# Side-chain replacements in an antibody Fv against a DUF1653 protein

The target is a DUF1653 domain-containing protein from the Terrabacteria group.

Target sequence: MREIEENKTYRHFKGNVYKVLFIGNDSEKTDENGNPVKVVIYKSNHDGKIWVRPYDNFISKVDKEKYPSAEQEYRFEMVD

Starting Fv, with VH and VL each numbered sequentially: VH: QVQLQESGPGLVAPSQSLSITCTVSGFSLTGWSVNWVRQPPGKGLEWLGMIDADGRTNYNSALKSRLSISKDNSKSQVFLKMNSLHTDDTARYYCAREWSASLNYWGQGTTVTVSS VL: DIVLTQSPASLSASVGETVTITCRASGNIEKFLAWYQQKQGKSPQLLVYYTSKLADGVPSRFSGSGSGTQYSLKINSLQPDDFGSYYCQHFDLGLTFGGGTKLEIK

Folding the sequences together gives this model.
Amino acid sequence: MREIEENKTYRHFKGNVYKVLFIGNDSEKTDENGNPVKVVIYKSNHDGKIWVRPYDNFISKVDKEKYPSAEQEYRFEMVD
Amino acid sequence: QVQLQESGPGLVAPSQSLSITCTVSGFSLTGWSVNWVRQPPGKGLEWLGMIDADGRTNYNSALKSRLSISKDNSKSQVFLKMNSLHTDDTARYYCAREWSASLNYWGQGTTVTVSS
Amino acid sequence: DIVLTQSPASLSASVGETVTITCRASGNIEKFLAWYQQKQGKSPQLLVYYTSKLADGVPSRFSGSGSGTQYSLKINSLQPDDFGSYYCQHFDLGLTFGGGTKLEIK
């Protein structure tokens, strides 16, 4: 299981970079065990917009059937 | 093979508009951001602006009022338009694919001369 | 807005020498700095991104380093093909290039 680090920069498989600001909890959604759905809050380097998506989606692999020419394995990879 | 190729008018009169087309191959515009950069003769590189995979744009603030970037994903083309040309706009114009806050593939560039 | 200042503006060196060129930023750029090589009459080519990561196909005699506001590109054992202009670049809400460093054969 990959762990996402706050204040680190990640590259989306489409080439754009984002800074992860926070790992948080969805106040309205719960998983099957009753725990809040975890979310990643991140900032675009293009325009400074702040986005949110589910943690499990953030750490997931690229769907290579939908994106067969994608060059990276994961939807987001850390830029070290 | 990732390729970008610029096509422009060559010679344009002052006060007219410039239109340049960047045709891309080996990658999809729905998946990648493209940037425009120019270089006046004997001078350095100047960023003009960009369009991302989703069609959002950002521009060099000094030129923003004169620039427009758009694309047609189905034709694999990105368009640069610049209004109200001056002789100082004479330059080689490049399009380039963005990767990891850098430009990893460049076209060969097209020269635009602004002259009476 | 971040301003990038390259030094020197030009330099002469012989094949086989090691050279270092620098790029100073007007504020902390958190290692988001890239280096490009441009040979006369050609398009720029990416050499280094994120301070020290080599782009595909770039020989290991090129290396980048730095942090904060101070960054360097080092070229070990210069080859004839290395002569040309070098640019640093930063990307935050837009792209900024340094003024360039022309590397000439002595």

All structures and binding changes here are computed predictions, not measurements.

## Round 1: VH G31T

VH G31, in CDR-H1, only grazes target K14. With threonine in its place, the design comes out ahead in the prediction and becomes the parent, the design on which further replacements are made.

VH T31 packs against target K14, plausibly filling space that glycine leaves empty. Contacts shift elsewhere too: VL K53 gains a hydrogen bond to the backbone of target V79, for example, while VH N58 loses one to the backbone of target H46. The benefit may therefore not be purely local.

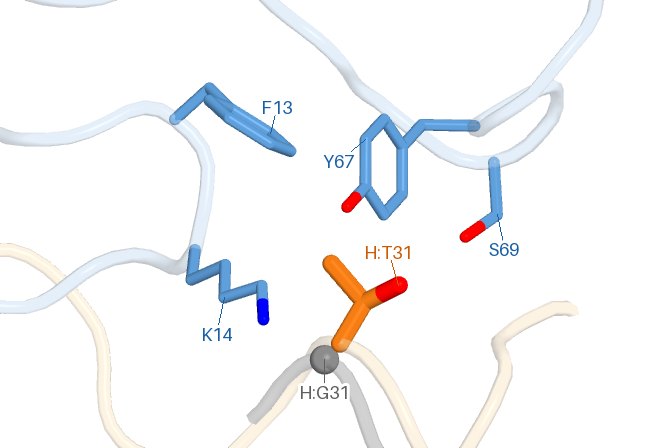
VH G31T, with the old residue in gray, the new in orange, and target F13, K14, Y67 and S69 in blue. Throughout, dashed lines are the polar contacts of just the one model drawn; some don't hold up in repeat predictions, and the text doesn't count them.

## Round 2: VL F91N

Asparagine replaces VL F91, a CDR-L3 residue that rests against target N45 and H46. The predicted effect is negative, so the parent keeps phenylalanine.

VL N91 hydrogen-bonds to target N45 through both backbone and side chain, but the packing is gone. A small amide apparently cannot make up for the ring's broad surface.

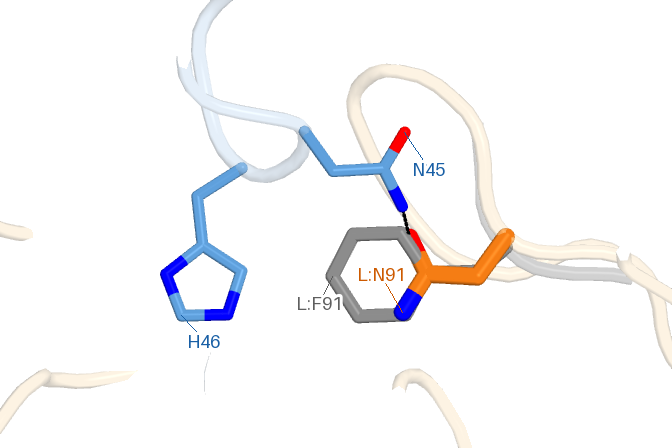
VL F91N beside target N45 and H46.

## Round 3: VL D92Y

VL D92, also in CDR-L3, has no lasting contact with the target. Its replacement by tyrosine is favored by the calculation and is carried forward.

VL Y92 lies against target N45, although VL F91 stops packing there. Salt bridges also form from VH D54 to target K14 and from VL E30 to target K19. Trading an unpaired charge for a packing surface probably helps.

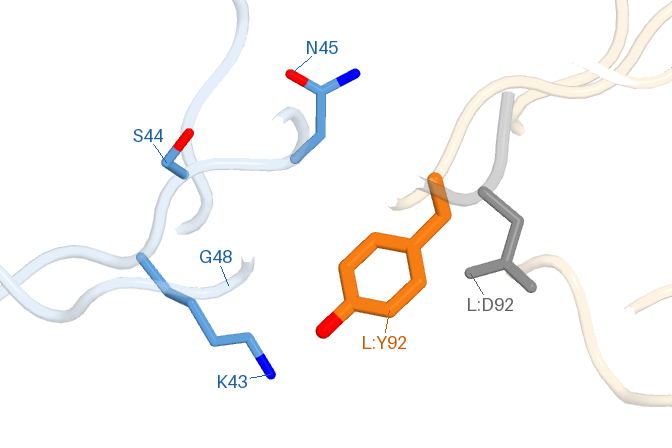
VL D92Y with target K43, S44, N45 and G48.

## Round 4: VL K53T

In CDR-L2, VL K53 leans on target V79 and hydrogen-bonds to its backbone. The threonine variant is expected to be a weaker binder and is set aside.

VL T53 makes no stable contact, most likely because it is too short to span the distance that lysine covers.

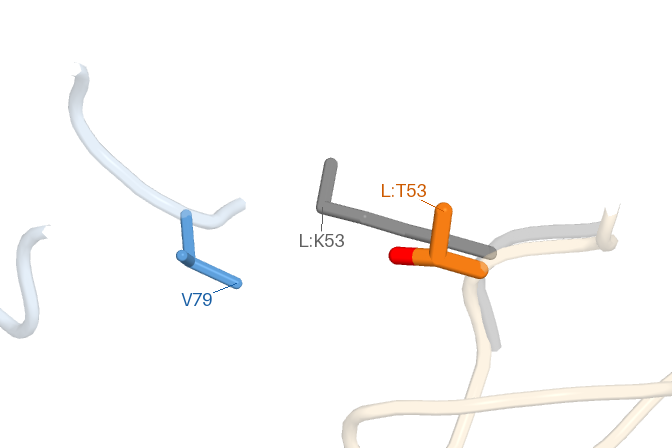
VL K53T near target V79.

## Round 5: VL F91Y

VL F91, which now packs against target H46 and makes a backbone hydrogen bond to target N45, becomes tyrosine. The design comes out behind in the prediction, and the parent stands.

Tyrosine keeps both contacts and adds a hydrogen bond to target H46, so the contacts do not explain the loss. Perhaps burying the hydroxyl costs more than its bond repays.

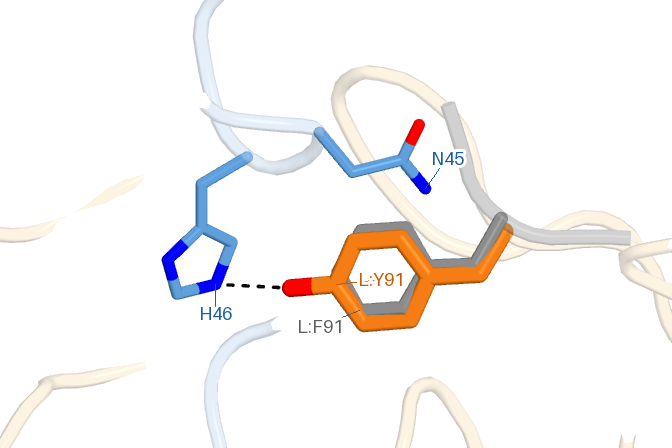
VL F91Y with target N45 and H46.

## Round 6: VH E98H

Histidine replaces VH E98, a CDR-H3 residue that both touches and hydrogen-bonds to target H46. Predicted binding is about the same, and glutamate stays.

VH H98 packs against target N16 instead, while the salt bridge from VH D54 to target K14 disappears. The new packing may offset what is lost.

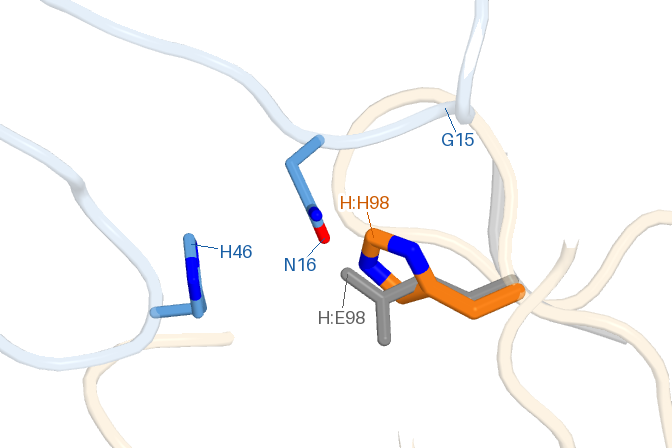
VH E98H among target G15, N16 and H46.

## Round 7: VH N58Q

VH N58, in CDR-H2, only brushes target H46 in the parent. With glutamine here the Fv is more likely to bind, by the model, and it becomes the new parent.

VH Q58 hydrogen-bonds to the backbone of target H46, restoring the link lost in round 1. The same amide on a side chain one methylene longer probably reaches its partner more easily.

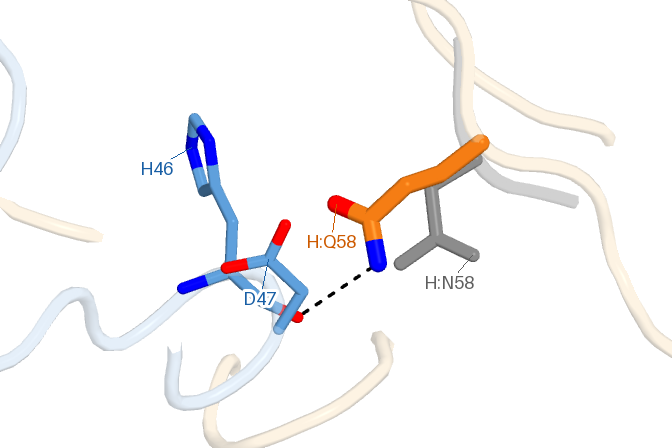
VH N58Q beside target H46 and D47.

## Round 8: VH R56H

VH R56, a CDR-H2 residue with no persistent target contact in the parent, becomes histidine. The prediction hardly moves, so arginine is retained.

Histidine does not engage the target either, suggesting that this position contributes little.

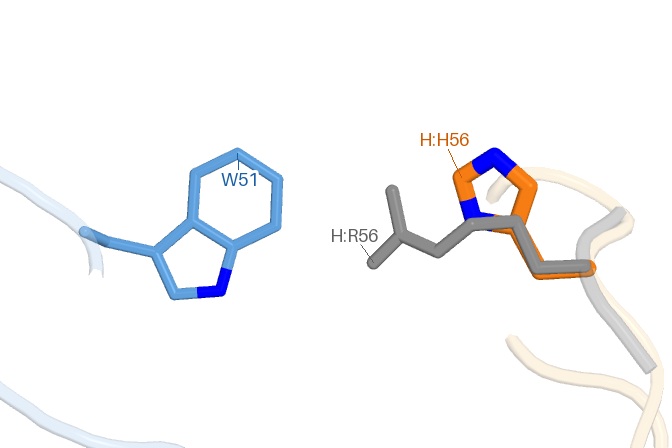
VH R56H with target W51.

## Round 9: VH S100L

In CDR-H3, VH S100 hydrogen-bonds to target R11 and pairs backbone to backbone with target G15. Leucine here is disfavored by the calculation and is not kept.

VH L100 packs against target R11 and V79, but both hydrogen bonds vanish, and VH T31 and W32 lose their packing on target K14. The bulkier side chain seems to unsettle a close polar fit.

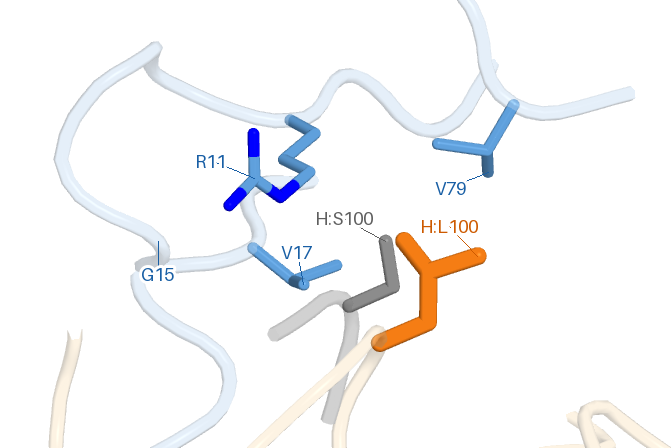
VH S100L among target R11, G15, V17 and V79.

## Round 10: VH T31S

Serine replaces VH T31, which by now contacts both target F13 and K14. The variant is less likely to bind, by the model, so threonine remains.

VH S31 still touches target K14 but not F13, and neighboring VH W32 loses its hydrogen bonds to target S69. Together with round 1, this suggests that threonine's methyl group adds packing and helps seat the loop.

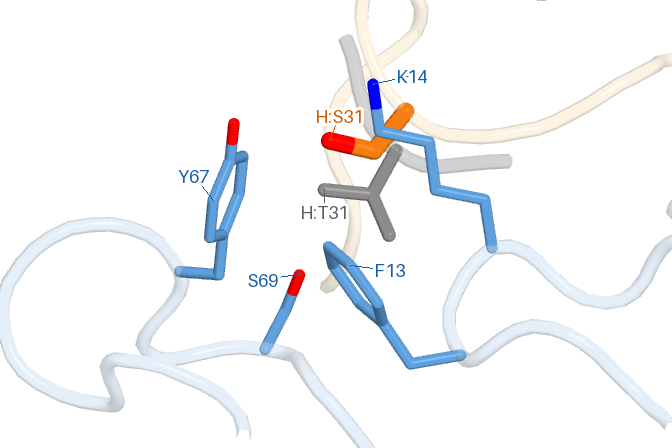
VH T31S with target F13, K14, Y67 and S69.

## Round 11: VH S28I

VH S28, in CDR-H1, hydrogen-bonds through its backbone to target S69. An isoleucine replacement comes out about level in the prediction and is not adopted.

The bond survives, as a backbone contact often can. New packing on target S69 may be balanced by VH T31 losing touch with target F13.

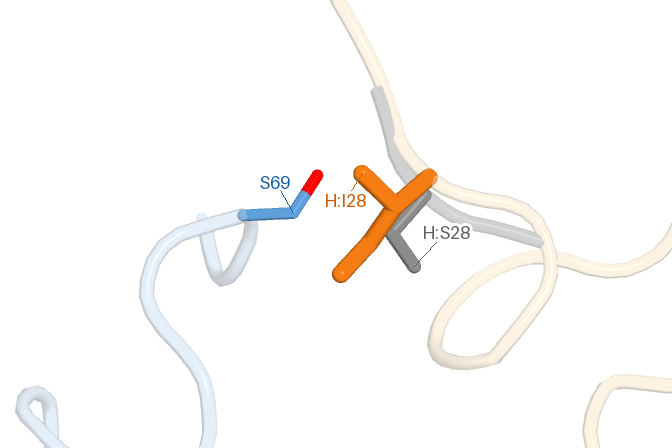
VH S28I next to target S69.

## Round 12: VH R97F

Phenylalanine replaces VH R97, the CDR-H3 residue that forms a salt bridge with target E71. The predicted effect is strongly negative, and the parent is unchanged.

VH F97 finds no steady partner, and several CDR-H1 contacts go too, although VH F27 now touches target E71. A neutral ring cannot pair with a carboxylate as arginine does, which is probably the main cost.

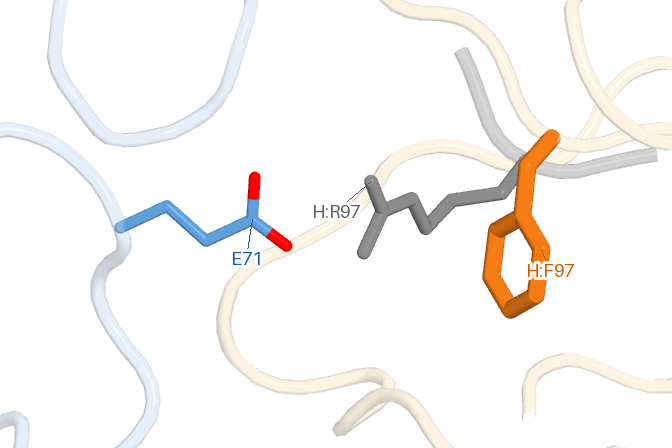
VH R97F with target E71.

## Round 13: VH A53V

VH A53, in CDR-H2, sits against target K14. With valine there, the design is expected to be a weaker binder, so alanine stays.

Despite its greater size, valine scarcely contacts target K14, and CDR-H1 loses contacts with target F13 and S69. A branched side chain may not fit where a methyl does, nudging the nearby loops out of place.

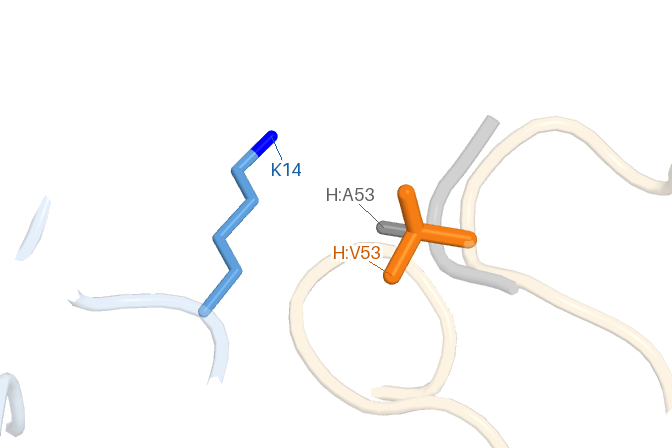
VH A53V beside target K14.

## Round 14: VH A101H

VH A101, in CDR-H3, lightly touches target G15, V17 and N45. The histidine variant comes out far behind in the prediction and is dropped.

VH H101 packs against target V17 and N45 and hydrogen-bonds to the latter. However, VH W32 stops packing on target K14 and G15, as does VH E98 on target H46. The ring likely acts as a wedge, making its own contacts at the expense of others.

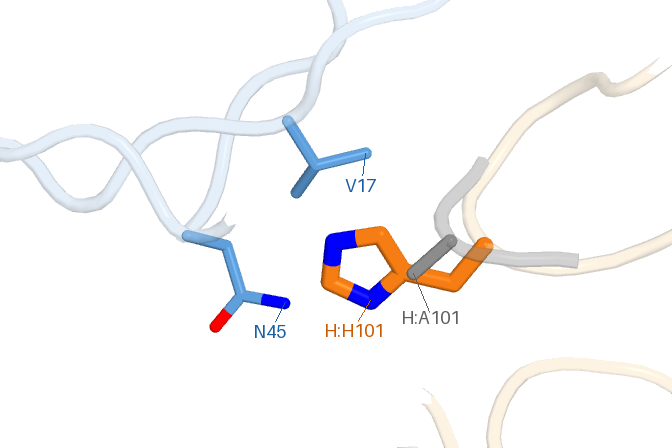
VH A101H with target V17 and N45.

## Round 15: VL F91V

Valine replaces VL F91, which still rests on target H46 and bonds through its backbone to target N45. The calculation strongly disfavors this replacement, and phenylalanine is kept.

Both local contacts persist, so they do not explain the size of the drop. Farther away, VH T31 and W32 lose packing on target K14, hinting that the ring helps position the whole Fv. Since asparagine and tyrosine also fall behind, the site appears to prefer a large, wholly nonpolar side chain.

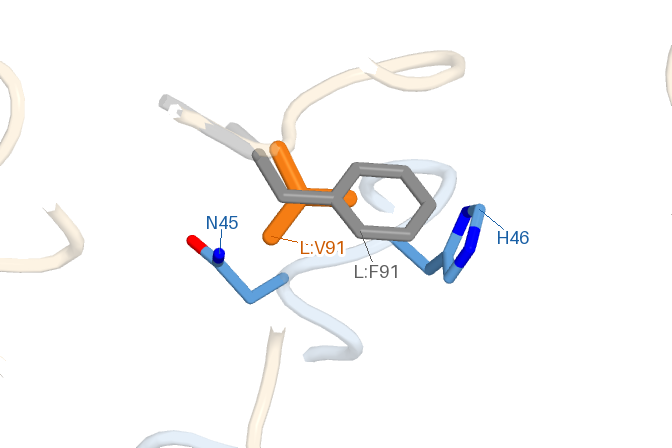
VL F91V near target N45 and H46.

## Round 16: VL Y92L

VL Y92, which packs against target N45, becomes leucine. The predicted effect is roughly neutral, and the parent keeps tyrosine.

Leucine makes the same contact. The gain in round 3 thus probably reflects uncharged bulk or the removal of aspartate, with no special need for an aromatic ring.

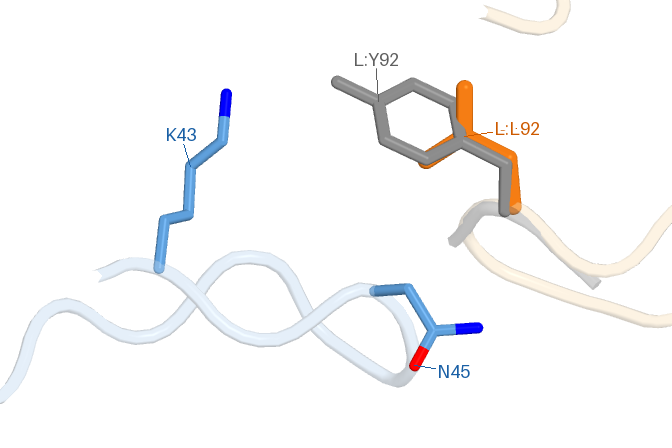
VL Y92L beside target K43 and N45.

## Round 17: VL Y50F

In CDR-L2, VL Y50 lies against target T9, V79 and D80 and hydrogen-bonds to the first and last of these. With phenylalanine, the Fv is about as likely to bind, by the model, and tyrosine stays.

VL F50 preserves the packing without the hydrogen bonds. The ring seems to do the work, perhaps because water serves those polar partners about as well as the hydroxyl does.

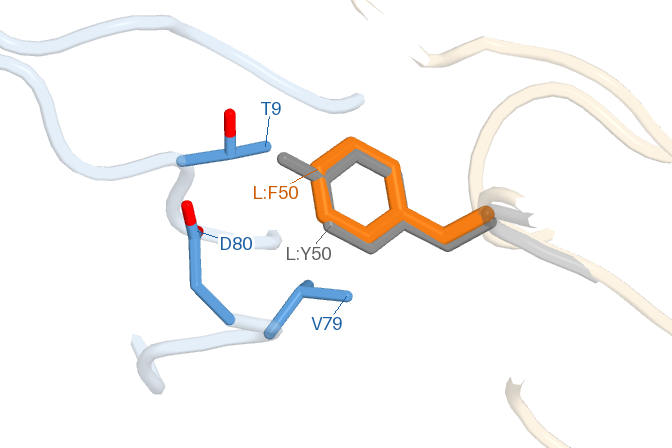
VL Y50F with target T9, V79 and D80.

## The final design: VH G31T, VH N58Q and VL D92Y

The best design is the parent established in round 7. It comes out far ahead of the starting Fv in the prediction, and its interface is modelled with confidence.

Final sequence: VH: QVQLQESGPGLVAPSQSLSITCTVSGFSLTTWSVNWVRQPPGKGLEWLGMIDADGRTQYNSALKSRLSISKDNSKSQVFLKMNSLHTDDTARYYCAREWSASLNYWGQGTTVTVSS VL: DIVLTQSPASLSASVGETVTITCRASGNIEKFLAWYQQKQGKSPQLLVYYTSKLADGVPSRFSGSGSGTQYSLKINSLQPDDFGSYYCQHFYLGLTFGGGTKLEIK

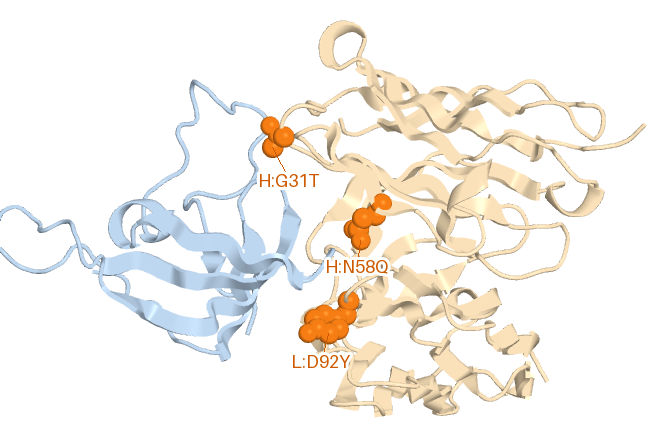
The final complex, with the target in pale blue, the Fv in pale orange, and the side chains from VH G31T, VH N58Q and VL D92Y as orange spheres.

## What this target wants from a binder

The predictions favor long polar side chains where a partner lies within reach: arginine at VH 97 for target E71, lysine at VL 53 for the backbone of target V79, and glutamine at VH 58 for the backbone of target H46.

For packing, they favor phenylalanine at VL 91 against target H46, tyrosine or leucine at VL 92 against target N45, and threonine at VH 31 against target F13 and K14. Either tyrosine or phenylalanine serves at VL 50. VH W32 also makes broad contact, though it is never replaced.

Small residues are preferred at VH A53, S100 and A101, where added bulk appears to disturb contacts around target K14. The calculations argue against enlarging these, removing the VH R97 salt bridge, or making VL F91 smaller or more polar. An extra hydrogen bond does not ensure a predicted gain, so judge each new contact by how the rest of the interface responds.